Designing a minibinder against a universal stress protein

The target is a universal stress protein from Gammaproteobacteria, or possibly one domain of it. Its binding site centres on a loop rich in hydrophobic residues and the helix that follows, which mixes polar and nonpolar side chains.

Target sequence: MTDYKKVLVAVDGSEESDKIITRALSMAADNHAQLDVVMVFEPLVGGYSFELNMADFEKVQKQHQEQVATQMRAKMAAVSPSVPTQQLHFLRGKPASEIKKLCEQLGTDLLVIGSHGHSPVRAVLGSTANAVLHGIECDVLTIRV

Starting binder, 80 residues: MERTVRFRQLGRPRTLRVRIDGDRADIELDGVAYEISAERKAALGAVLDGRVRVQEALPLAPDRKVLIVNNRLFVLRRRN

Modelled complex:
């Protein structure tokens, strides 16, 4: 039976990301698979609220994304130094769309994502998981968080 | 409504306190008082009614802070 060779884990940088990454690392190790990590930044909302012009909003958005990416790189260096920086992907856009495109580019055979099946206010990651499952062409493992 | 959010940023513990009471919003970030524009008060209250992730963007000016709560941006002005 063919085991997984290429695992992609998608996270949003929340505290739950640690559990999801840990499970993906275990799956990759058990299968001797390459692990890639992806984080997709959605555009910030409220940037044109009277107190910021578009240039300042774009600057804030870029700085925020760079700060989050730096924090994730530091986390990965601490918990799994064997995952090289080239396997950490920071993308901008619609999460489900960008995740599926990256799966295709990498030849991913297992996608690991979190399922946030709790509060409707917190269903954004749940919506991402649901949207990814429509049309994805590899196996998907959802981690209960 | 009243909420205290403790978060970490760049290895440092941070605290956001928000109290929204009718026509008033009292906001403290690390013990320092701030205001938001009146039209943003409801949006702040709504996003704080659930699970939140808070980060501060780099400052635009000494008297202004930019908070990002989940994916929503709020500009805080220092209270005189």
């Amino acid at each position: 039976m063919t085991d997984y060779k290429k695992v992609l884990v998608a996270v949003d940088g929340s505290e739950e990301s640690d559990k999801i990454i840990t499970r993906a690392l275990s799956m990759a190790a058990d299968n001797h698979a390459q692990l890639d990590v992806v984080m997709v930044f959605e555009p910030l909302v409220g940037g044109y609220s009277f107190e910021l012009n578009m240039a300042d909003f774009e600057k804030v958005q870029k700085q925020h994304q760079e700060q989050v990416a730096t924090q994730m790189r530091a986390k990965m260096a601490a918990v799994s130094p064997s995952v090289p920086t080239q396997q950490l992907h920071f993308l901008r856009g619609k999460p489900a769309s960008e995740i599926k495109k990256l799966c295709e580019q990498l030849g991913t055979d297992l996608l690991v994502i979190g399922s946030h099946g709790h509060s409707p206010v917190r269903a954004v990651l749940g919506s991402t998981a649901n949207a990814v499952l429509h049309g994805i062409e590899c196996d998907v493992l959802t981690i209960r968080v | 409504m009243e909420r205290t959010v403790r978060f970490r940023q760049l290895g440092r513990p941070r605290t956001l306190r928000v109290r929204i009471d009718g026509d008033r919003a009292d906001i403290e970030l690390d013990g320092v008082a701030y205001e938001i524009s009146a039209e943003r008060k409801a949006a702040l209250g709504a996003v704080l009614d659930g699970r939140v992730r808070v980060q501060e963007a780099l400052p635009l000016a000494p008297d202004r802070k930019v908070l990002i709560v989940n994916n929503r941006l709020f500009v805080l002005r220092r209270r005189n």

Every structure and binding outcome here comes from computation, not measurement. Each variant is made from, and compared with, the best design so far, called the template.

1. What does L58P do in the binder's fifth strand? Prediction: affinity is essentially unchanged. Leucine rests against target Q63, and proline does the same. Proline often disrupts strands, but it appears tolerated here, and binder N71 picks up contacts with target P43 and L44. The starting design remains the template.

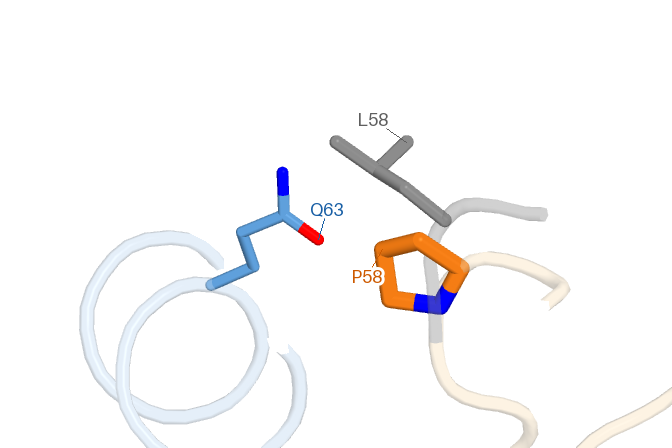
L58P beside target Q63, with the old side chain in gray, the new one in orange and the target in blue. In every panel, a dashed line is a polar contact in that particular model; the text counts only contacts that most of the models share.

2. How does L10R+E39T, in a loop and the first helix, fare? Prediction: the variant binds about as well as the template. Binder L10 only grazes target Q67 and Q71, and arginine grazes just Q67. Threonine gives up the contact that E39 makes with target F50, at no evident net cost. Neither change is kept.

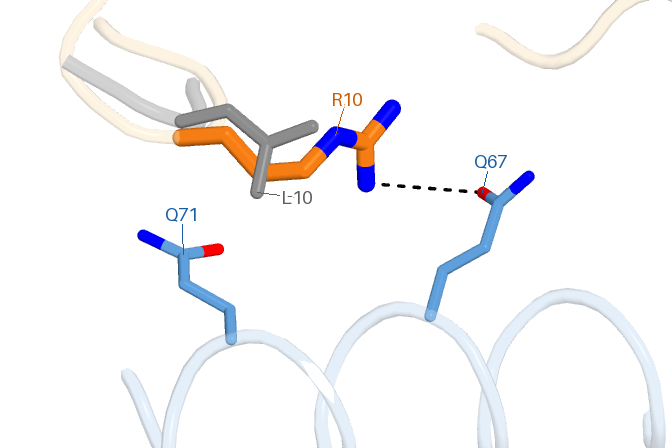
L10R near target Q67 and Q71, with the old binder superimposed on the new pose.

3. What about E39I+R51W? Prediction: affinity holds steady. Isoleucine keeps the contact with target F50. In a binder loop, tryptophan trades the salt bridge to target E16 for packing against E16 and H118, while binder R53 reaches target S14. The new packing may offset the lost charge pair, and the template stays as it is.

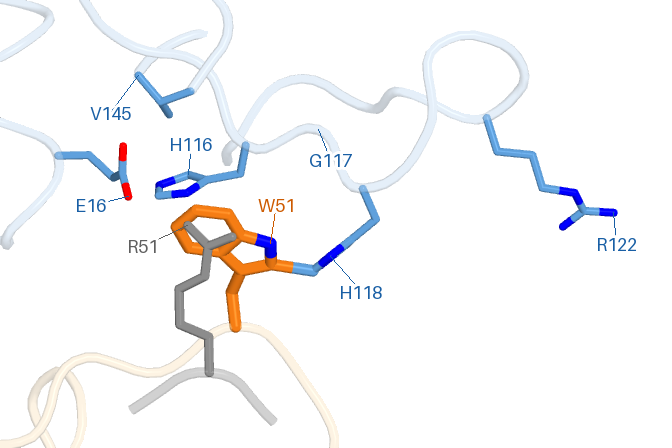
R51W among target E16, H116, G117, H118, R122 and V145.

4. What happens with V75Y, in the seventh strand? Prediction: the variant binds worse. Tyrosine retains valine's contacts with target E51 and L52 and adds a hydrogen bond to the backbone of target G46. However, nearby binder L73 loses touch with target L52 and V60. The larger ring may displace hydrophobic packing worth more than the new bond, and valine stays.

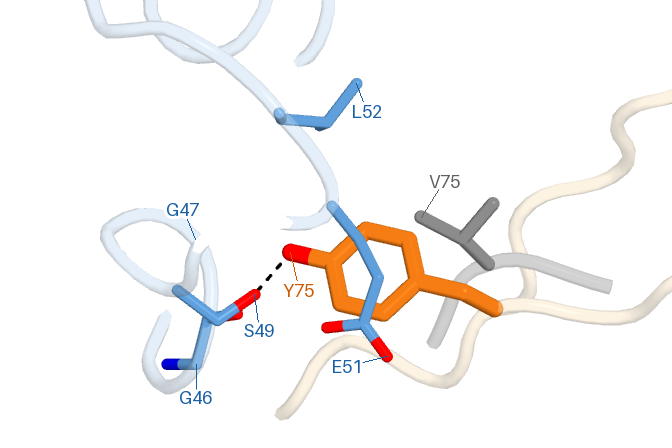
V75Y with target G46, G47, S49, E51 and L52.

5. Does L58I make a difference? Prediction: there is no real shift in affinity. Isoleucine lies against target Q63 just as leucine does, and binder E56 gains contacts with target H64 and Q67. Branching near the backbone generally suits a strand, but it earns this variant no place as the template.

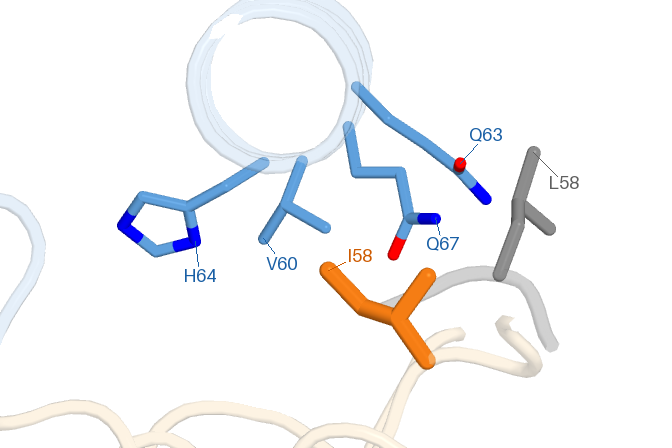
L58I alongside target V60, Q63, H64 and Q67.

6. What comes of Q9S+L58V, which shortens two strand residues? Prediction: affinity stays about level. Serine loses the hydrogen bond from binder Q9 to target Q67, and valine leaves target Q63 and only brushes Q67. New contacts elsewhere, including binder L10 against target Q67, may compensate. Neither change carries forward.

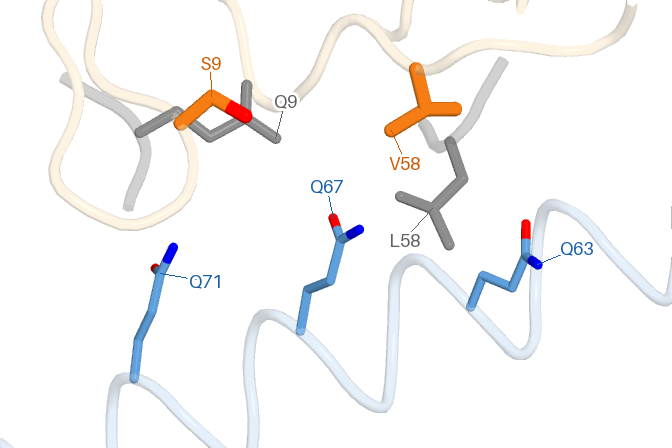
Q9S+L58V with target Q63, Q67 and Q71.

7. How does the binder respond to S37A+E56T? Prediction: affinity increases greatly. Loop position 37 hardly reaches target E51 as either residue. In the fifth strand, E56 only skims target Q67, whereas threonine hydrogen-bonds to target H64, taking over from binder Q55. Binder L10 also settles against target Q67 and T70, and its backbone bonds to target Q71. A compact, strand-friendly threonine may seat the binder better along the target helix, though neither change is tested alone. This variant becomes the template.

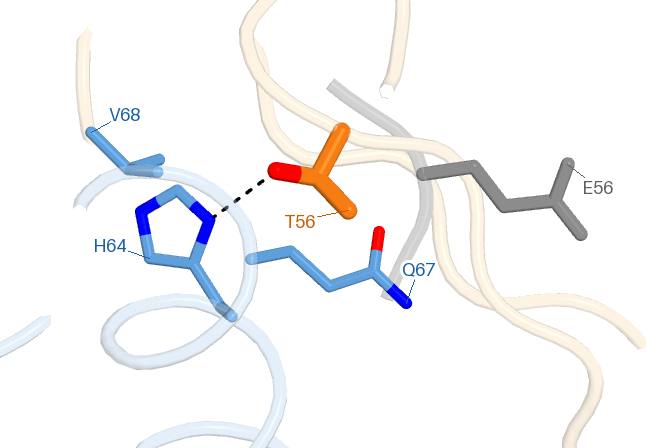
E56T with target H64, Q67 and V68, the old binder overlaid on the new pose.

8. What is the effect of L60S, further along the fifth strand? Prediction: affinity decreases. Leucine packs against target L52, while serine hydrogen-bonds to target D56 instead. The bond from binder T56 to target H64 disappears, as do L10's packing against target T70 and its backbone bond to Q71. Removing a hydrophobic contact seems to shift the binder in a way that new polar bonds cannot repay. Leucine is retained.

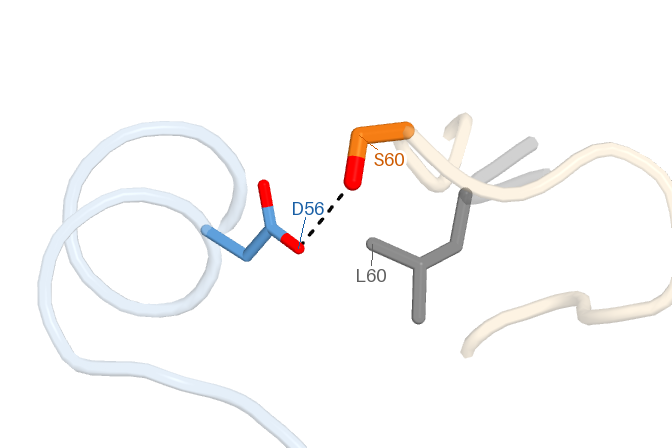
L60S next to target D56, with the old binder aligned to the new pose.

9. How does L10Y play out? Prediction: the variant binds much worse. Leucine spans target Q67, T70 and Q71, but tyrosine engages only Q67, through packing and a hydrogen bond. Binder Q9 and T56 lose their hydrogen bonds to the target, and E39 leaves target F50. The ring probably fits this stretch of helix poorly, and the change is dropped.

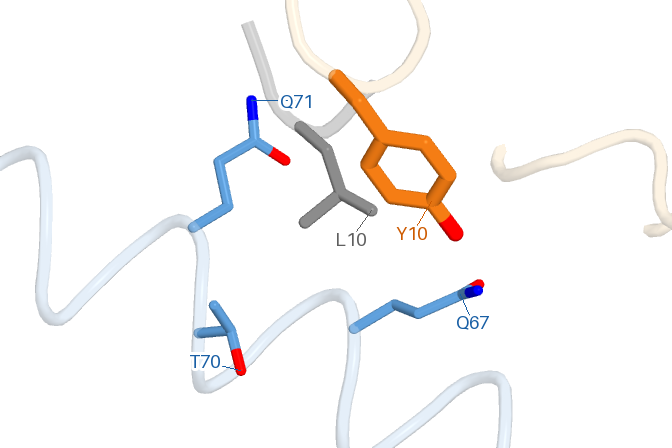
L10Y with target Q67, T70 and Q71.

10. What does R64Y do in the sixth strand? Prediction: affinity decreases sharply. Arginine makes only glancing contact with target E51, and the variant cannot be placed reliably on the target, so contacts do not explain the result. A positive charge may be useful near this acidic residue, but that is conjecture. The template keeps arginine.

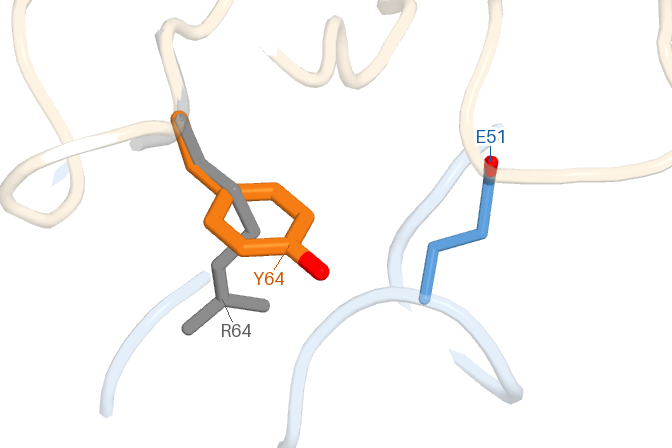
R64Y near target E51, with the variant superimposed on the earlier design's pose.

11. Where does L10Q+T56Y lead? Prediction: this pair binds worse than the template. Glutamine preserves the contact with target Q67 and the backbone bond to Q71, but stops packing against T70 and Q71. Tyrosine leans on target H64 and V68 without threonine's hydrogen bond. Either loss could be responsible, and both changes are set aside.

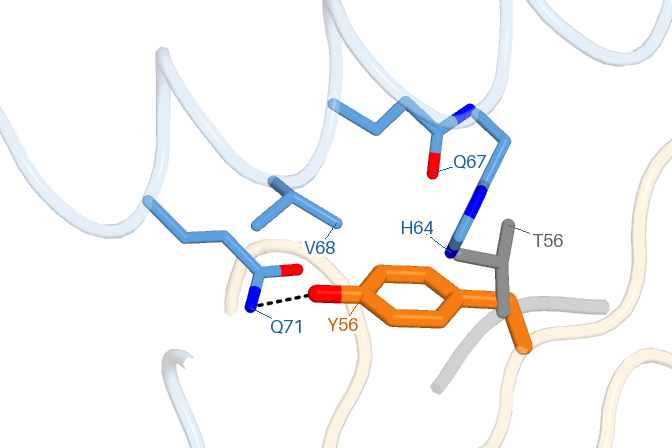
T56Y among target H64, Q67, V68 and Q71.

12. What follows from E39A, in the first helix? Prediction: affinity increases. Alanine still touches target F50, and neighbouring binder R40 now packs against target Y48 and F50. Binder L58 also reaches target V60, although L73 leaves target L52. The small side chain may let the helix sit closer to the aromatic loop. Removing the charge may not be enough, since threonine and isoleucine brought no gain, albeit paired with other changes on an earlier template. E39A joins the template.

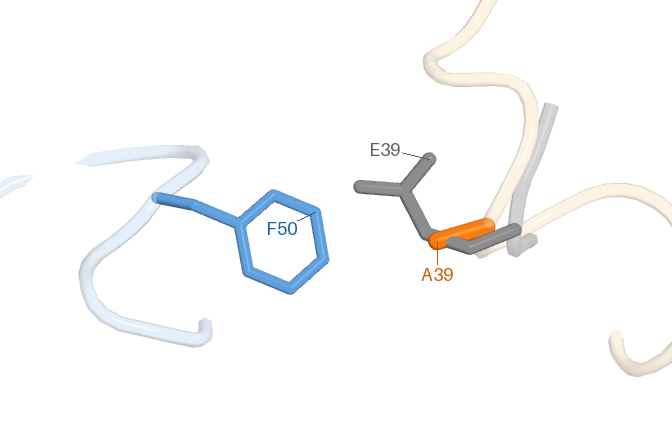
E39A beside target F50.

13. How does R14H+L60F compare? Prediction: the variant binds worse. Binder position 14, in the second strand, has no lasting target contact before or after. L60 rests on target D56 in this template, and phenylalanine adds target L52 and V60. Meanwhile, binder L10 loses target T70, and R40 stops packing against target F50 and E51. Extra local packing seems to cost contacts elsewhere, and neither change is adopted.

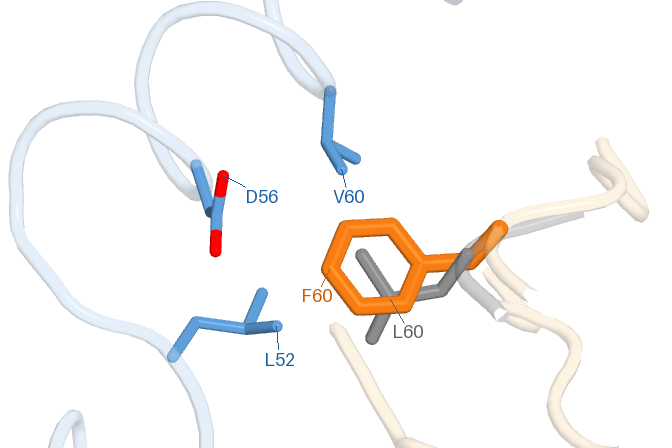
L60F from the paired variant, with target L52, D56 and V60.

14. And what does L60F do alone? Prediction: affinity decreases by a wide margin. The ring moves off target D56 and onto L52 and V60. Binder L10 again loses target T70, and R40 no longer packs against target Y48 and E51. Phenylalanine is thus enough to cause a loss, perhaps by wedging the surfaces apart. The contacts do not explain why the loss is milder with R14H. Leucine stays.

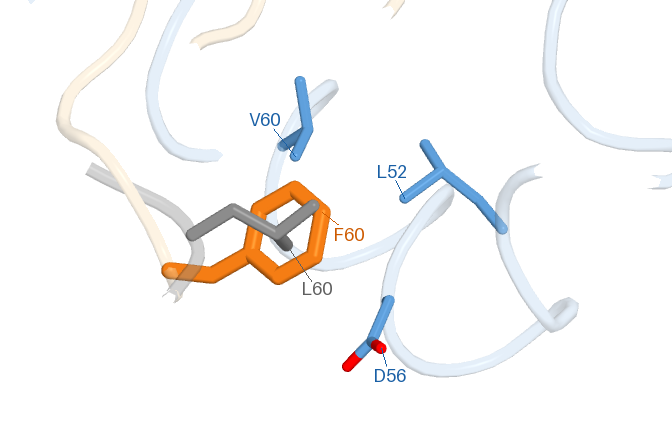
L60F alone, with target L52, D56 and V60.

15. What is the result of L10Q+L73A? Prediction: the variant binds far worse. Glutamine holds on to target Q67 only. In the seventh strand, alanine keeps the backbone pairing with target V45 but loses leucine's contact with target F57. Binder A39 and R40 also lose contacts with the target loop. Backbone pairing may need hydrophobic support, though the two changes cannot be separated. The template is unchanged.

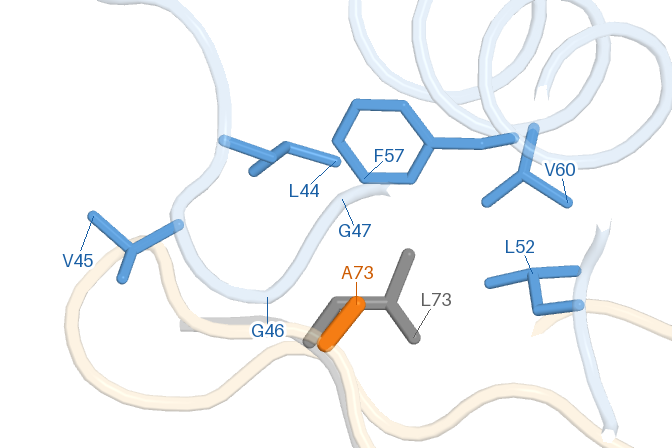
L73A with target L44, V45, G46, G47, L52, F57 and V60.

16. Does V69I, in the sixth strand, alter anything? Prediction: affinity is much the same. Neither side chain touches the target consistently, which probably explains why the extra carbon matters so little. Binder V75 loses its backbone hydrogen bond to target E51 without an evident penalty. The change is not kept.

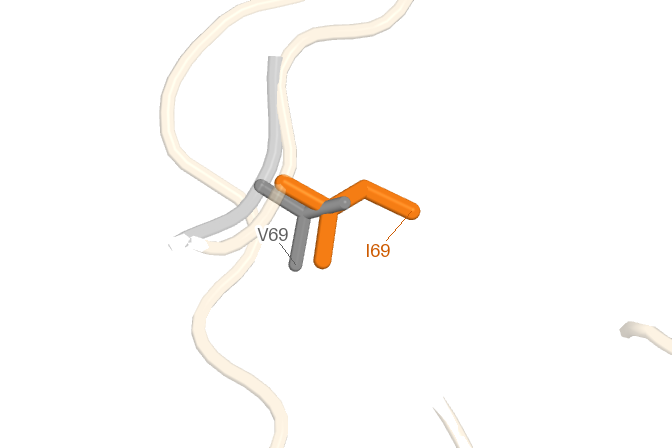
V69I, with no target residue close enough to be drawn.

The best design is variant 12, which carries S37A+E39A+E56T. It is predicted to bind far better than the starting design, and its interface is modelled with confidence.

Final sequence: MERTVRFRQLGRPRTLRVRIDGDRADIELDGVAYEIAAARKAALGAVLDGRVRVQTALPLAPDRKVLIVNNRLFVLRRRN

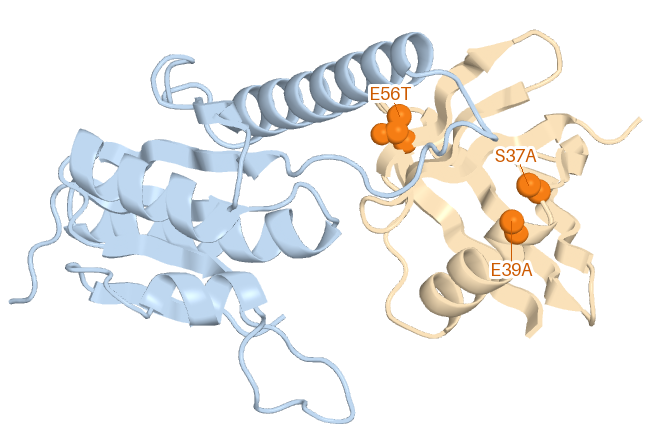
The whole final complex, with the target in pale blue, the binder in pale orange and the side chains that differ from the start as orange spheres.

Along the target helix, the predictions favor moderately sized side chains: leucine at binder position 10 against target Q67, T70 and Q71, and threonine at 56 bonding to target H64. The support for threonine comes jointly with alanine at 37. Binder V66 and I68 add hydrophobic contact with target V60 and L44 respectively, though neither is varied.

Along the target loop, the predictions favor alanine at binder position 39, with R40 lying against target Y48 and F50 and forming a salt bridge to E51. Binder N71 and L73 pair their backbones with target V45, and the leucine also reaches target F57. Leucine at binder position 60, arginine at 64 and valine at 75 are worth preserving, while 58 is tolerant, at least in the starting design.

The changes to avoid are the aromatic ones tried at binder positions 10, 60, 64 and 75, and serine at 60. Glutamine at 10, tyrosine at 56 and alanine at 73 are also suspect, though seen only in pairs. In these models, an added contact is of little use if it unsettles the fit along the target's helix or loop.